An antibody Fv against a Clostridiaceae acyl carrier protein

The surface that the binder covered was mostly helical, with hydrophobic side chains set among acidic ones and an acidic loop at one edge. It belonged to the acyl carrier protein of a Clostridiaceae bacterium. All structures and binding effects described here were computed, and none was measured.

The target sequence: MKMPNQAKESIAKIVSGALAAVTGQSEDQFNEHTDLIRDLDMDSLALYELVIELEEHYHLQITDEDIDRIKTMGDIISFIGRKLDPGAK

The starting antibody: VH: EVQLVESGPGLVKPSETLSLTCTVSRFSISLQDWTWIRQPPGKGLEWIGGIDDLRDTTYSSWAKSRVTISVDTSKNQFSLKLSSVTAADTAVYYCARVLIRRDRRMFIINLWGQGTLVTVSS VL: DIQMTQSPSSLSASVGDRVTITCQSIKSISSNTLGWYQQKPGKAPKLLIYEASSLRSGVPSRFSGSGSGTDFTLTISSLQPEDFATYYCAGFDDDSLVLTFGQGTKVEIK

Co-folded model of the target and the binder:
């Protein structure tokens, strides 16, 4: 399954909404470069909350090793995109 | 913003059934684990029981014979029924969300409702 | 169900004091399930410390947690007037799948 530009924008909307719900911060301030810890003050608990929501929405499994590699909102979007269309890389 | 809101009668007669509903906003109720906790006036917190994302329930030993926790996904709600109440069941009742990692080695209450007082009185 | 015993049940302290609250269980508790909660009068509890020692975001750094096994400690390094509250530990028993709260520790400011 290929990931067209519209599908990537849909991932960004879902991730942005999940980040807002977990952090209580406005989506207006998020972009692909937003650092989850430095910019959003997320602790490990907040990261697990986000992961659970994304796993359920996308029917994915996100390992602790995957979580360790995620630093920004863009990292999340790219990770989900690769999981949904692994042949496109 | 995620919110948990308890609702139900504030007054229940002895021997009847206490029935409460927790309405969950923002999140699907089937995504995480949910729990009920109570606090008698002037006393400490007391865990009642919980329900997981597979609908399996677990109860504290005192609650097991009198409590039923259930889920209604169409209304995004979960409920508490406590049968055969006495004055000792007068308390503030909280619904809450439990964060559990998939391996179940982390169990932390990460979000609480505001609480609702239920008085058991004639 | 496990028993969780907090000590002391209540205390009075001055602003600036170091406060230590202990939580002891009769059986070993995984640190990953041990949390500390603060409750102010008329309010729902809020999470301060999770996984025995991890500080929740937005909680002042004067709060810290430590311990493992059967003995856990919450420390407030320099008590502030807003720290007047009751504190609870809670742990999860992997065998019975039951969560248990300690009885609470009421902290009063002199």
């Amino acid at each position: 399954m290929k990931m067209p530009n519209q599908a990537k924008e849909s991932i960004a909307k879902i991730v942005s909404g999940a980040l807002a719900a977990v952090t209580g911060q406005s989506e207006d301030q998020f972009n692909e470069h937003t650092d989850l810890i430095r910019d959003l003050d997320m602790d490990s608990l907040a990261l697990y909350e986000l992961v659970i929501e994304l796993e359920e929405h996308y029917h994915l499994q996100i390992t602790d090793e995957d979580i360790d590699r995620i630093k920004t909102m863009g990292d999340i979007i790219s990770f989900i995109g690769r999981k949904l269309d692994p042949g496109a890389k | 913003e995620v919110q948990l809101v308890e609702s139900g009668p504030g007054l229940v007669k002895p021997s009847e059934t206490l029935s409460l509903t927790c309405t969950v906003s923002r999140f699907s109720i089937s995504l995480q684990d949910w729990t009920w906790i109570r606090q008698p006036p002037g006393k400490g917190l007391e865990w009642i029981g919980g329900i997981d994302d597979l609908r399996d329930t677990t109860y504290s030993s005192w609650a097991k014979s009198r409590v039923t926790i259930s889920v209604d996904t169409s209304k995004n709600q979960f409920s508490l029924k406590l049968s055969s109440v006495t004055a000792a069941d007068t308390a503030v009742y909280y619904c809450a969300r439990v964060l559990i990692r998939r391996d179940r080695r982390m169990f932390i209450i990460n979000l609480w409702g505001q609480g609702t007082l239920v008085t058991v009185s004639s | 169900d496990i028993q969780m015993t907090q000590s002391p049940s209540s205390l009075s302290a001055s602003v600036g004091d170091r406060v230590t609250i202990t939580c002891q269980s009769i059986k070993s508790i995984s640190s990953n399930t041990l949390g500390w909660y603060q409750q102010k009068p008329g309010k729902a509890p809020k999470l301060l410390i999770y996984e025995a020692s991890s500080l929740r975001s937005g909680v002042p750094s004067r709060f810290s947690g430590s311990g493992s096994g059967t003995d856990f400690t919450l420390t407030i390094s320099s008590l502030q007037p807003e720290d007047f509250a009751t504190y609870y530990c809670a742990g999860f028993d992997d065998d019975s799948l039951v969560l248990t709260f300690g009885q609470g520790t009421k902290v009063e400011i002199k």

The prefixes H: and L: mark the antibody's heavy and light chains, and unprefixed residues belong to the target. Numbering runs sequentially along each chain. At the start, CDR-H3 lay against L45, Y48 and I52, CDR-H1 reached along the same helix to E56, and the light chain met the stretch from D41 to L45. Each candidate was compared with the working design, the best one up to that point.

The first candidate, H:R102H/H:N110E, had much lower predicted affinity. In CDR-H3, H:R102 had made no lasting contact, while H:N110 had hydrogen-bonded to E49. No reliable pose emerged for the candidate, but a glutamate facing another glutamate would plausibly turn that bond into repulsion.

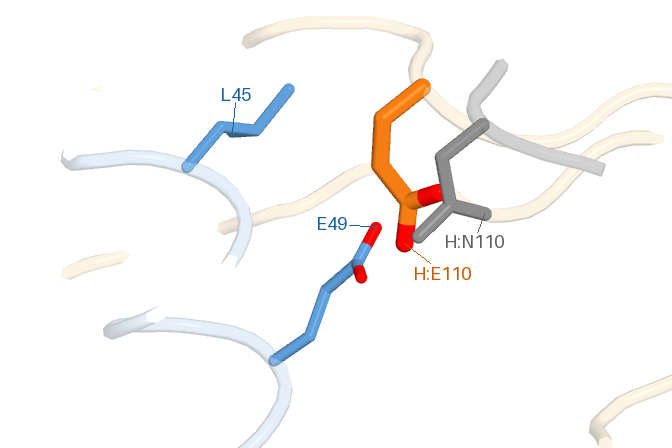
H:N110E is shown with target L45 and E49, the old side chain in gray, the new one in orange and the target residues in blue. Dashes in these pictures mark polar contacts in a single prediction; some don't hold up in repeat predictions, and the text doesn't count them.

H:Q32E/L:S57I was disfavored by the calculation. H:Q32 in CDR-H1 had rested on I52, and L:S57 in CDR-L2 had hydrogen-bonded to the backbone of D41 and D43. The new pose was uncertain. Isoleucine has no hydroxyl and glutamate added negative charge near an acidic surface, so either could have hurt.

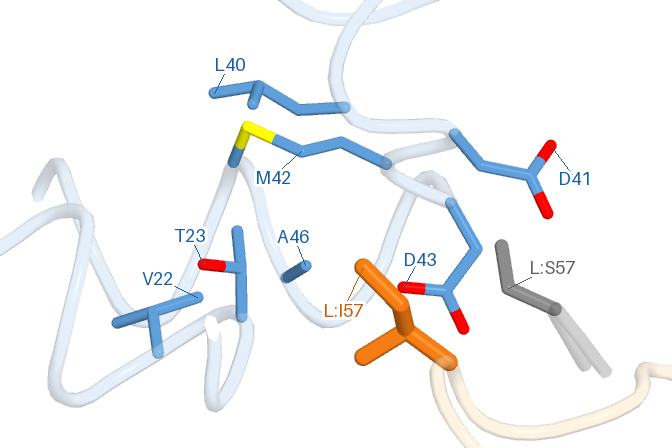
L:S57I is shown with the target loop around D41, M42 and D43.

Predicted affinity was also lower for H:I100N/L:Y50L/L:S57A. H:I100 in CDR-H3 had no regular partner, but the framework residue L:Y50 had lain against D43 and L45 and hydrogen-bonded to the backbone of S44 and L45. Both light-chain mutations removed a hydroxyl, which may explain why the candidate could not be placed with confidence.

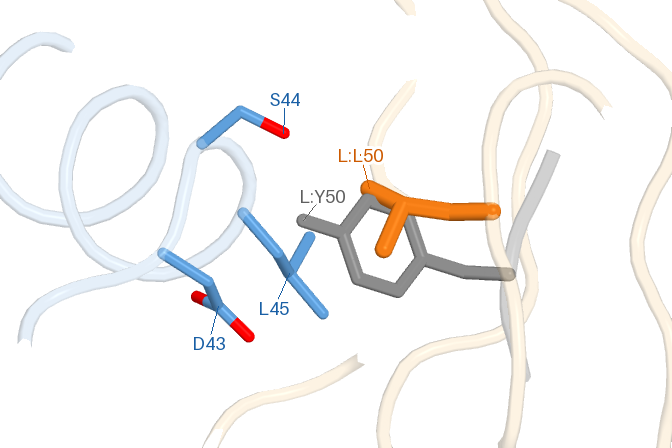
L:Y50L is shown with target D43, S44 and L45.

With H:R26Y/H:R101Y, predicted affinity was essentially unchanged. H:R26 in CDR-H1 had only grazed the target, and its replacement found no stable contact. In CDR-H3, H:R101 had touched Y48 and formed a salt bridge with D64. Tyrosine kept Y48, hydrogen-bonded to D64 and reached V51, I52 and I67, perhaps making up for the lost charge with hydrophobic contact. The starting antibody remained the working design.

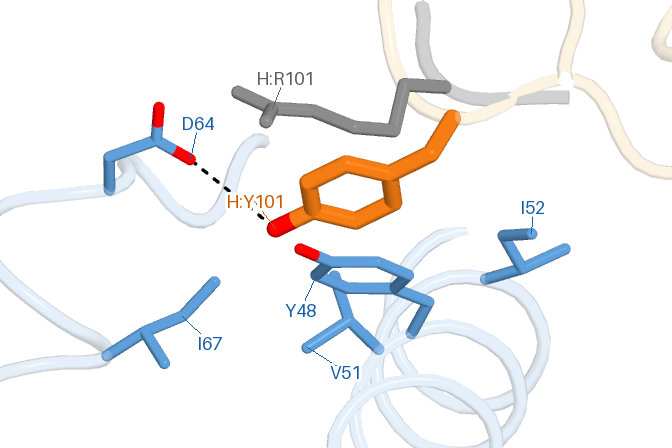
H:R101Y is shown with target Y48, V51, I52, D64 and I67.

The calculation strongly disfavored H:R97S/L:Y50L. H:R97 in CDR-H3 had formed a salt bridge with E49, which a short, neutral serine could not reproduce, and leucine again removed the hydrogen-bonding ring of L:Y50. With no dependable pose, the two effects could not be separated.

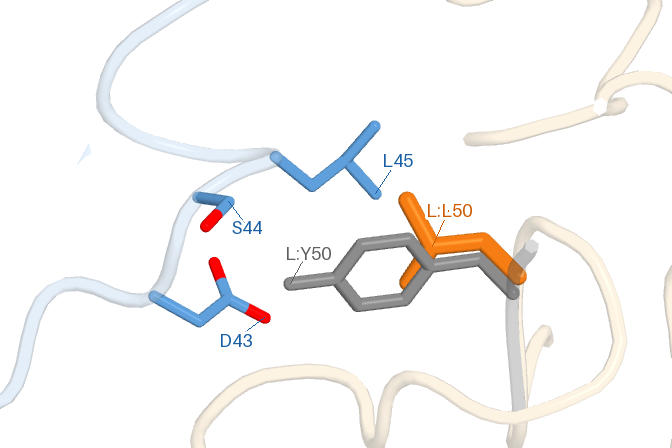
L:Y50L is shown with target D43, S44 and L45, the variant laid onto the earlier design's pose.

H:R101W/H:M106L gave higher predicted affinity. Tryptophan gave up the salt bridge with D64 and spread across Y48, V51, I52 and I67, a hydrophobic patch well suited to a broad ring. Also in CDR-H3, leucine kept the methionine's contacts with L45 and Y48, and H:I108 newly met L45. Better hydrophobic packing was the likely reason, although neither mutation was tested alone. This candidate became the working design.

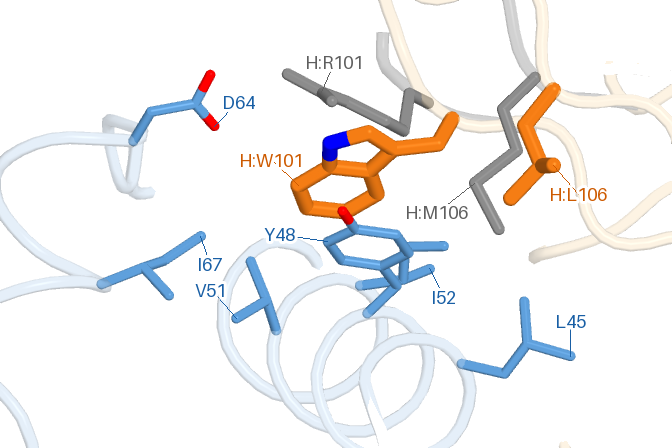
H:R101W/H:M106L is shown with target L45, Y48, V51, I52, D64 and I67.

For H:L31I/H:L106I/L:L55F, predicted affinity was lower. In CDR-H1, H:I31 kept the leucine's contact with E56 but lost E53. H:I106 held Y48 but let go of L45, as did H:I108, while position L:55 in CDR-L2 merely brushed D43 before and after. Isoleucine branches closer to the backbone than leucine and may have fitted less well, despite new contacts from H:E1 to A21 and from L:Y50 to the L45 backbone.

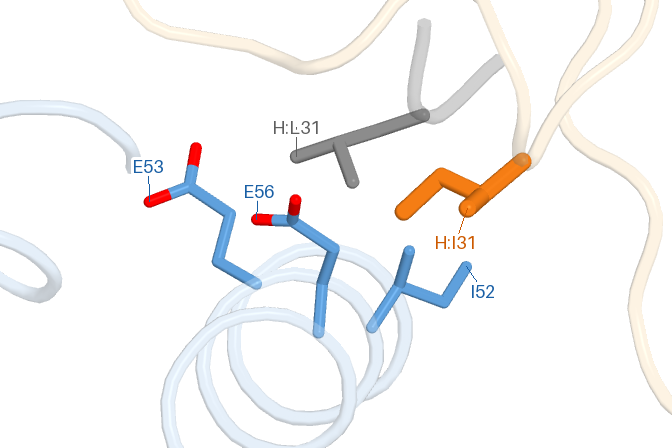
H:L31I is shown with target I52, E53 and E56.

H:L106T/L:Y50F/L:R56H was heavily disfavored by the calculation and yielded no trustworthy pose. Threonine offered less hydrophobic surface to L45 and Y48, and phenylalanine lacked the hydroxyl for bonding to the S44 backbone. Histidine, shorter and mostly neutral, was an unlikely substitute for L:R56 in CDR-L2, which had formed a salt bridge with D43.

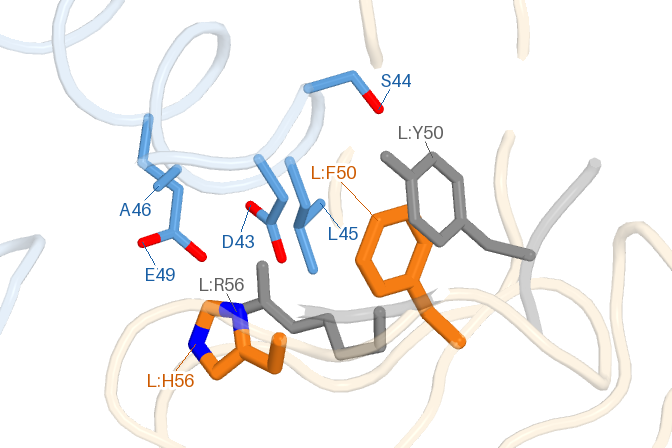
L:Y50F/L:R56H is shown with target D43, S44, L45, A46 and E49.

Predicted affinity was far lower with L:Y50W/L:L99S. Position L:99 in CDR-L3 stayed clear of the target, which pointed toward the tryptophan. It still lay against S44 and L45 but lost the tyrosine's D43 contact and its hydrogen bond to S44. L:R56 stopped packing against D43, and H:L99 left Y48. The larger ring seemed to shift the interface, and new CDR-H1 contacts with I52 and E56 did not compensate.

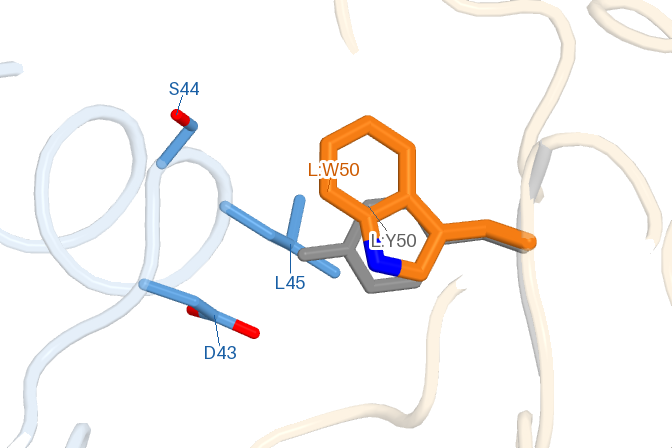
L:Y50W is shown with target D43, S44 and L45, the old binder laid onto the new pose.

The calculation also disfavored H:L99H/H:R102V by a wide margin. In the working design, H:L99 in CDR-H3 lay against Y48 and E49, and H:R102 now had a salt bridge with E55 and a hydrogen bond to the I62 backbone. The candidate's pose was unresolved. A polar ring may have suited the first site poorly, and valine could make neither of the arginine's bonds.

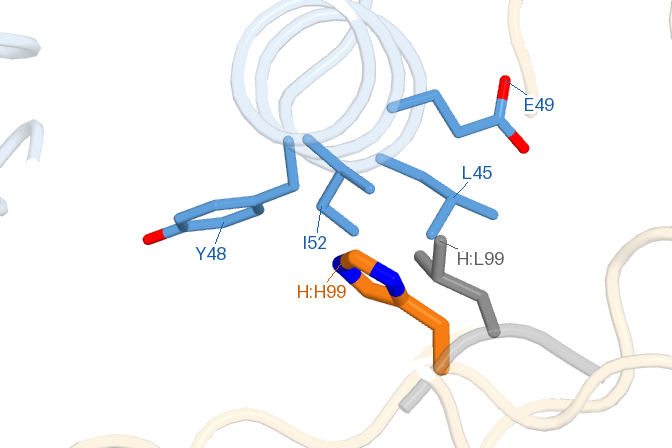
H:L99H is shown with target L45, Y48, E49 and I52.

H:R102S/L:S57P likewise had much lower predicted affinity, with no credible pose. Serine removed the charge that had paired with E55. Proline has neither a hydroxyl nor a backbone NH, so it probably could not maintain the hydrogen bonds of L:S57 to D41 and D43.

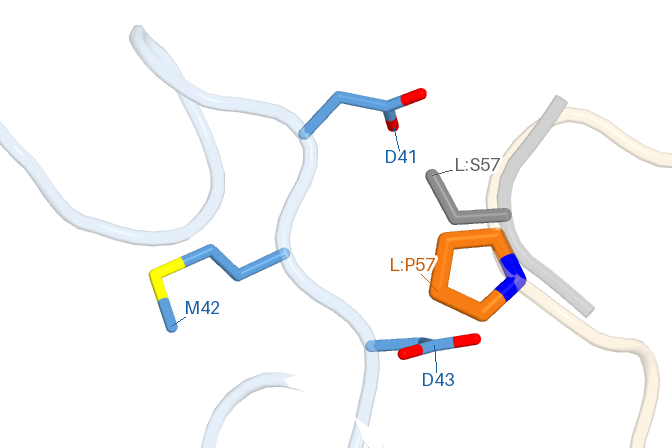
L:S57P is shown with target D41, M42 and D43, the variant laid onto the earlier design's pose.

H:L31F/L:S57E came out disfavored by the calculation. Phenylalanine touched E56 but no longer E53, and H:I108 lost L45. L:E57 kept its backbone hydrogen bond to D43, yet lost D41 and placed its own negative charge close to D43, a likely source of repulsion.

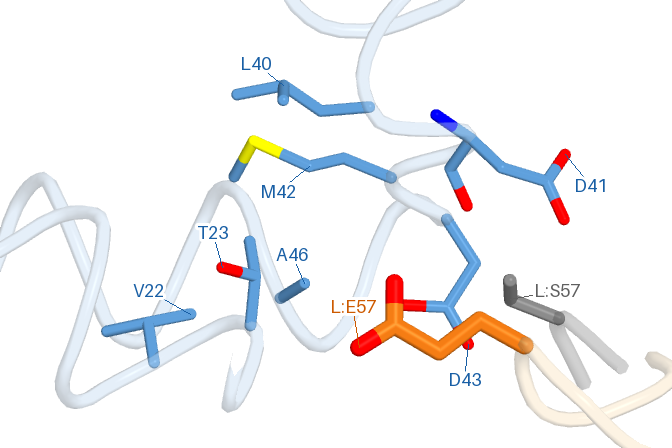
L:S57E is shown with the target loop around D41, M42 and D43.

Much lower predicted affinity followed H:R104V/L:Y50T/L:S57D. H:R104 in CDR-H3 had made no consistent contact, though its charge may have suited the acidic target. No pose could be trusted, but threonine seemed too short to reach the tyrosine's partners, and aspartate brought another acid toward D41 and D43.

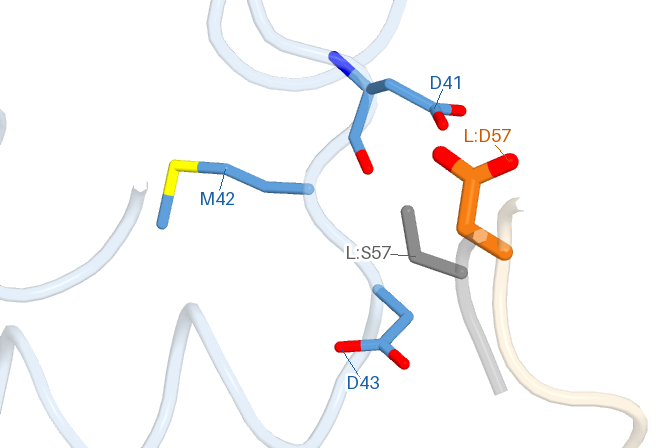
L:S57D is shown with target D41, M42 and D43, the variant laid onto the earlier design's pose.

H:L106N/L:L55D was strongly disfavored in the calculation, and its placement was again uncertain. Asparagine put a polar amide where leucine had covered L45 and Y48. L:L55 had only skimmed D43, but an aspartate there might have repelled it.

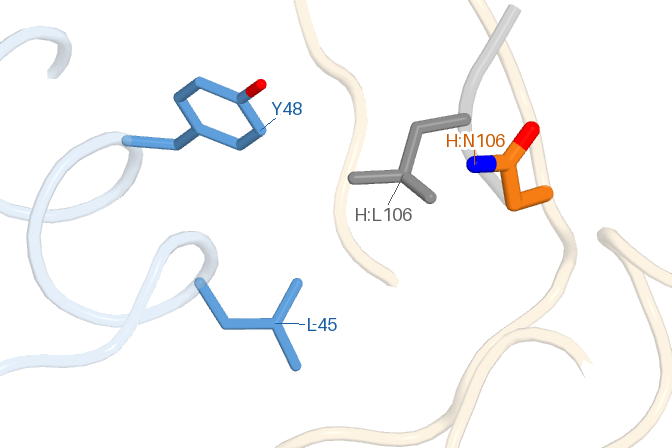
H:L106N is shown with target L45 and Y48.

For H:L99I/H:I100R/H:D103P, all in CDR-H3, predicted affinity was higher. H:I99 kept E49 and exchanged Y48 for L45. Position H:100 only brushed I52 before and after, and proline came lightly against D64, where the aspartate had made no lasting contact. H:F27 in CDR-H1 gained A21, V22 and E49. Adding a positive charge and removing a negative one may have helped against this acidic surface, and proline may have stiffened the loop. H:R102 lost its bonds to E55 and I62, so those were evidently dispensable here, and L:Y50 packed less against S44. All three mutations entered the working design.

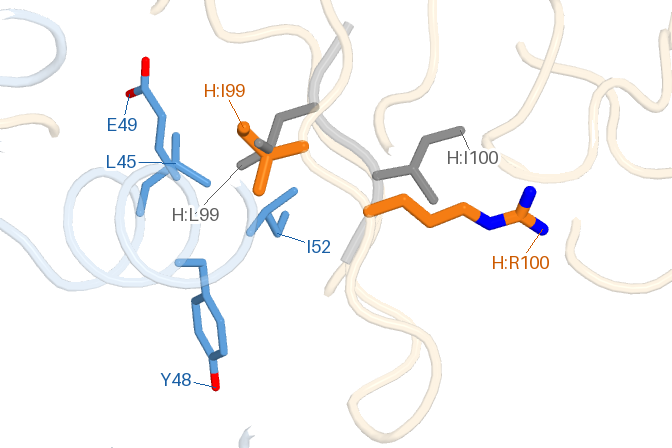
H:L99I/H:I100R is shown with target L45, Y48, E49 and I52.

The calculation sharply disfavored H:P103Y/L:S57Y. H:Y103 only skimmed I62 and D64, while L:Y57 kept D43 and reached A46 but lost D41. L:Y50 gained hydrogen bonds and L:R56 a salt bridge with E49, yet H:F27 and H:R97 no longer packed against E49, nor H:W101 against E55. The bulky rings may have nudged the heavy chain out of place.

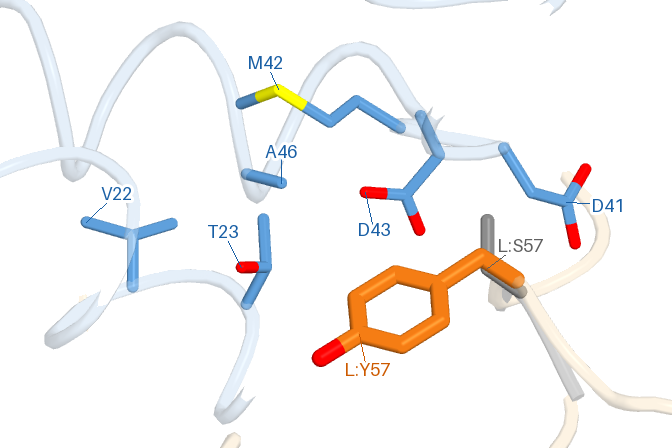
L:S57Y is shown with target V22, D41, D43 and A46 and their neighbors.

H:F27L/H:R97S/L:S57T had far lower predicted affinity. Leucine lost the phenylalanine's hold on A21, V22, E49 and E53, and serine lost the salt bridge with E49. Threonine still hydrogen-bonded to D43 but left D41. Contacts from H:V2 to A21, H:S28 to E56 and L:Y50 to S44 also disappeared, suggesting that the interface had loosened broadly.

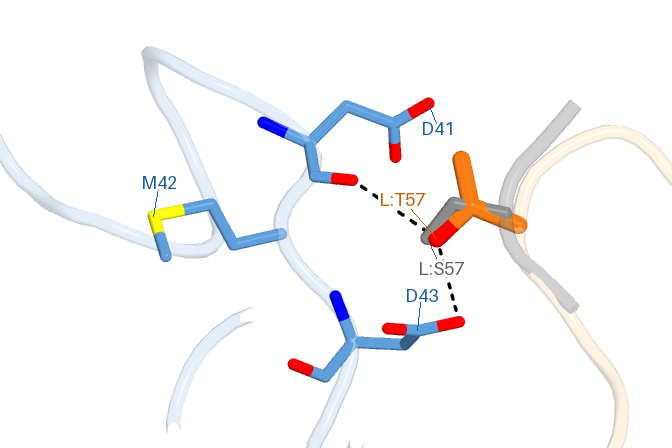
L:S57T is shown with target D41, M42 and D43.

H:L31G/H:Q32N was favored by the calculation. Leucine had rested on E56 and glutamine on I52, whereas their smaller replacements hardly touched the target, and H:S28 lost its hydrogen bond to E56. The contacts did not explain the gain, although glycine may have let CDR-H1 adopt a less strained shape. Both mutations were kept.

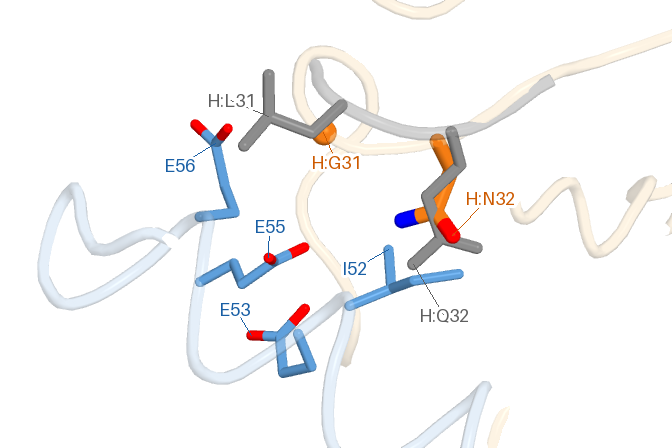
H:L31G/H:Q32N is shown with target I52, E53, E55 and E56.

That candidate was the best overall, with a confidently modelled interface and much higher predicted affinity than the start. It carried H:L31G/H:Q32N/H:L99I/H:I100R/H:R101W/H:D103P/H:M106L and an unchanged light chain.

The final sequence: VH: EVQLVESGPGLVKPSETLSLTCTVSRFSISGNDWTWIRQPPGKGLEWIGGIDDLRDTTYSSWAKSRVTISVDTSKNQFSLKLSSVTAADTAVYYCARVIRWRPRRLFIINLWGQGTLVTVSS VL: DIQMTQSPSSLSASVGDRVTITCQSIKSISSNTLGWYQQKPGKAPKLLIYEASSLRSGVPSRFSGSGSGTDFTLTISSLQPEDFATYYCAGFDDDSLVLTFGQGTKVEIK

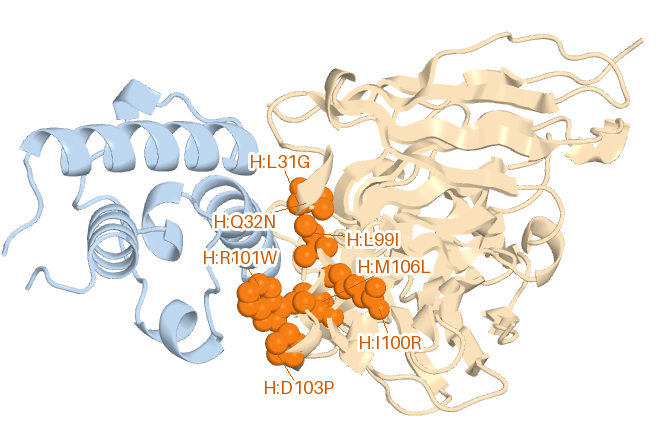
The whole final complex is shown with the target in pale blue, the binder in pale orange and the side chains that differ from the start as orange spheres.

The predictions favored a hydrophobic center with polar partners for the surrounding acids. H:W101 supplied a broad ring for Y48, V51, I52 and I67, the aliphatic H:I99, H:L106 and H:I108 covered L45 and Y48, and the aromatic H:F27 lay over A21 and V22. E49 was met by the positive charge of H:R97 and the neutral amide of H:N110, while H:R104 reached Y48 and D64. Near E56, small residues were preferred at H:31 and H:32, with H:S30 providing a hydrogen bond.

From D41 to L45, the predictions favored the original tyrosine at L:50, arginine at L:56 and small serine at L:57. Every candidate that replaced one of them was disfavored, though always alongside other mutations. With the same caution, the calculations argued against acidic side chains facing D41, D43 or E49, polar ones at H:99 or H:106, and giving up the salt bridge from H:R97 to E49.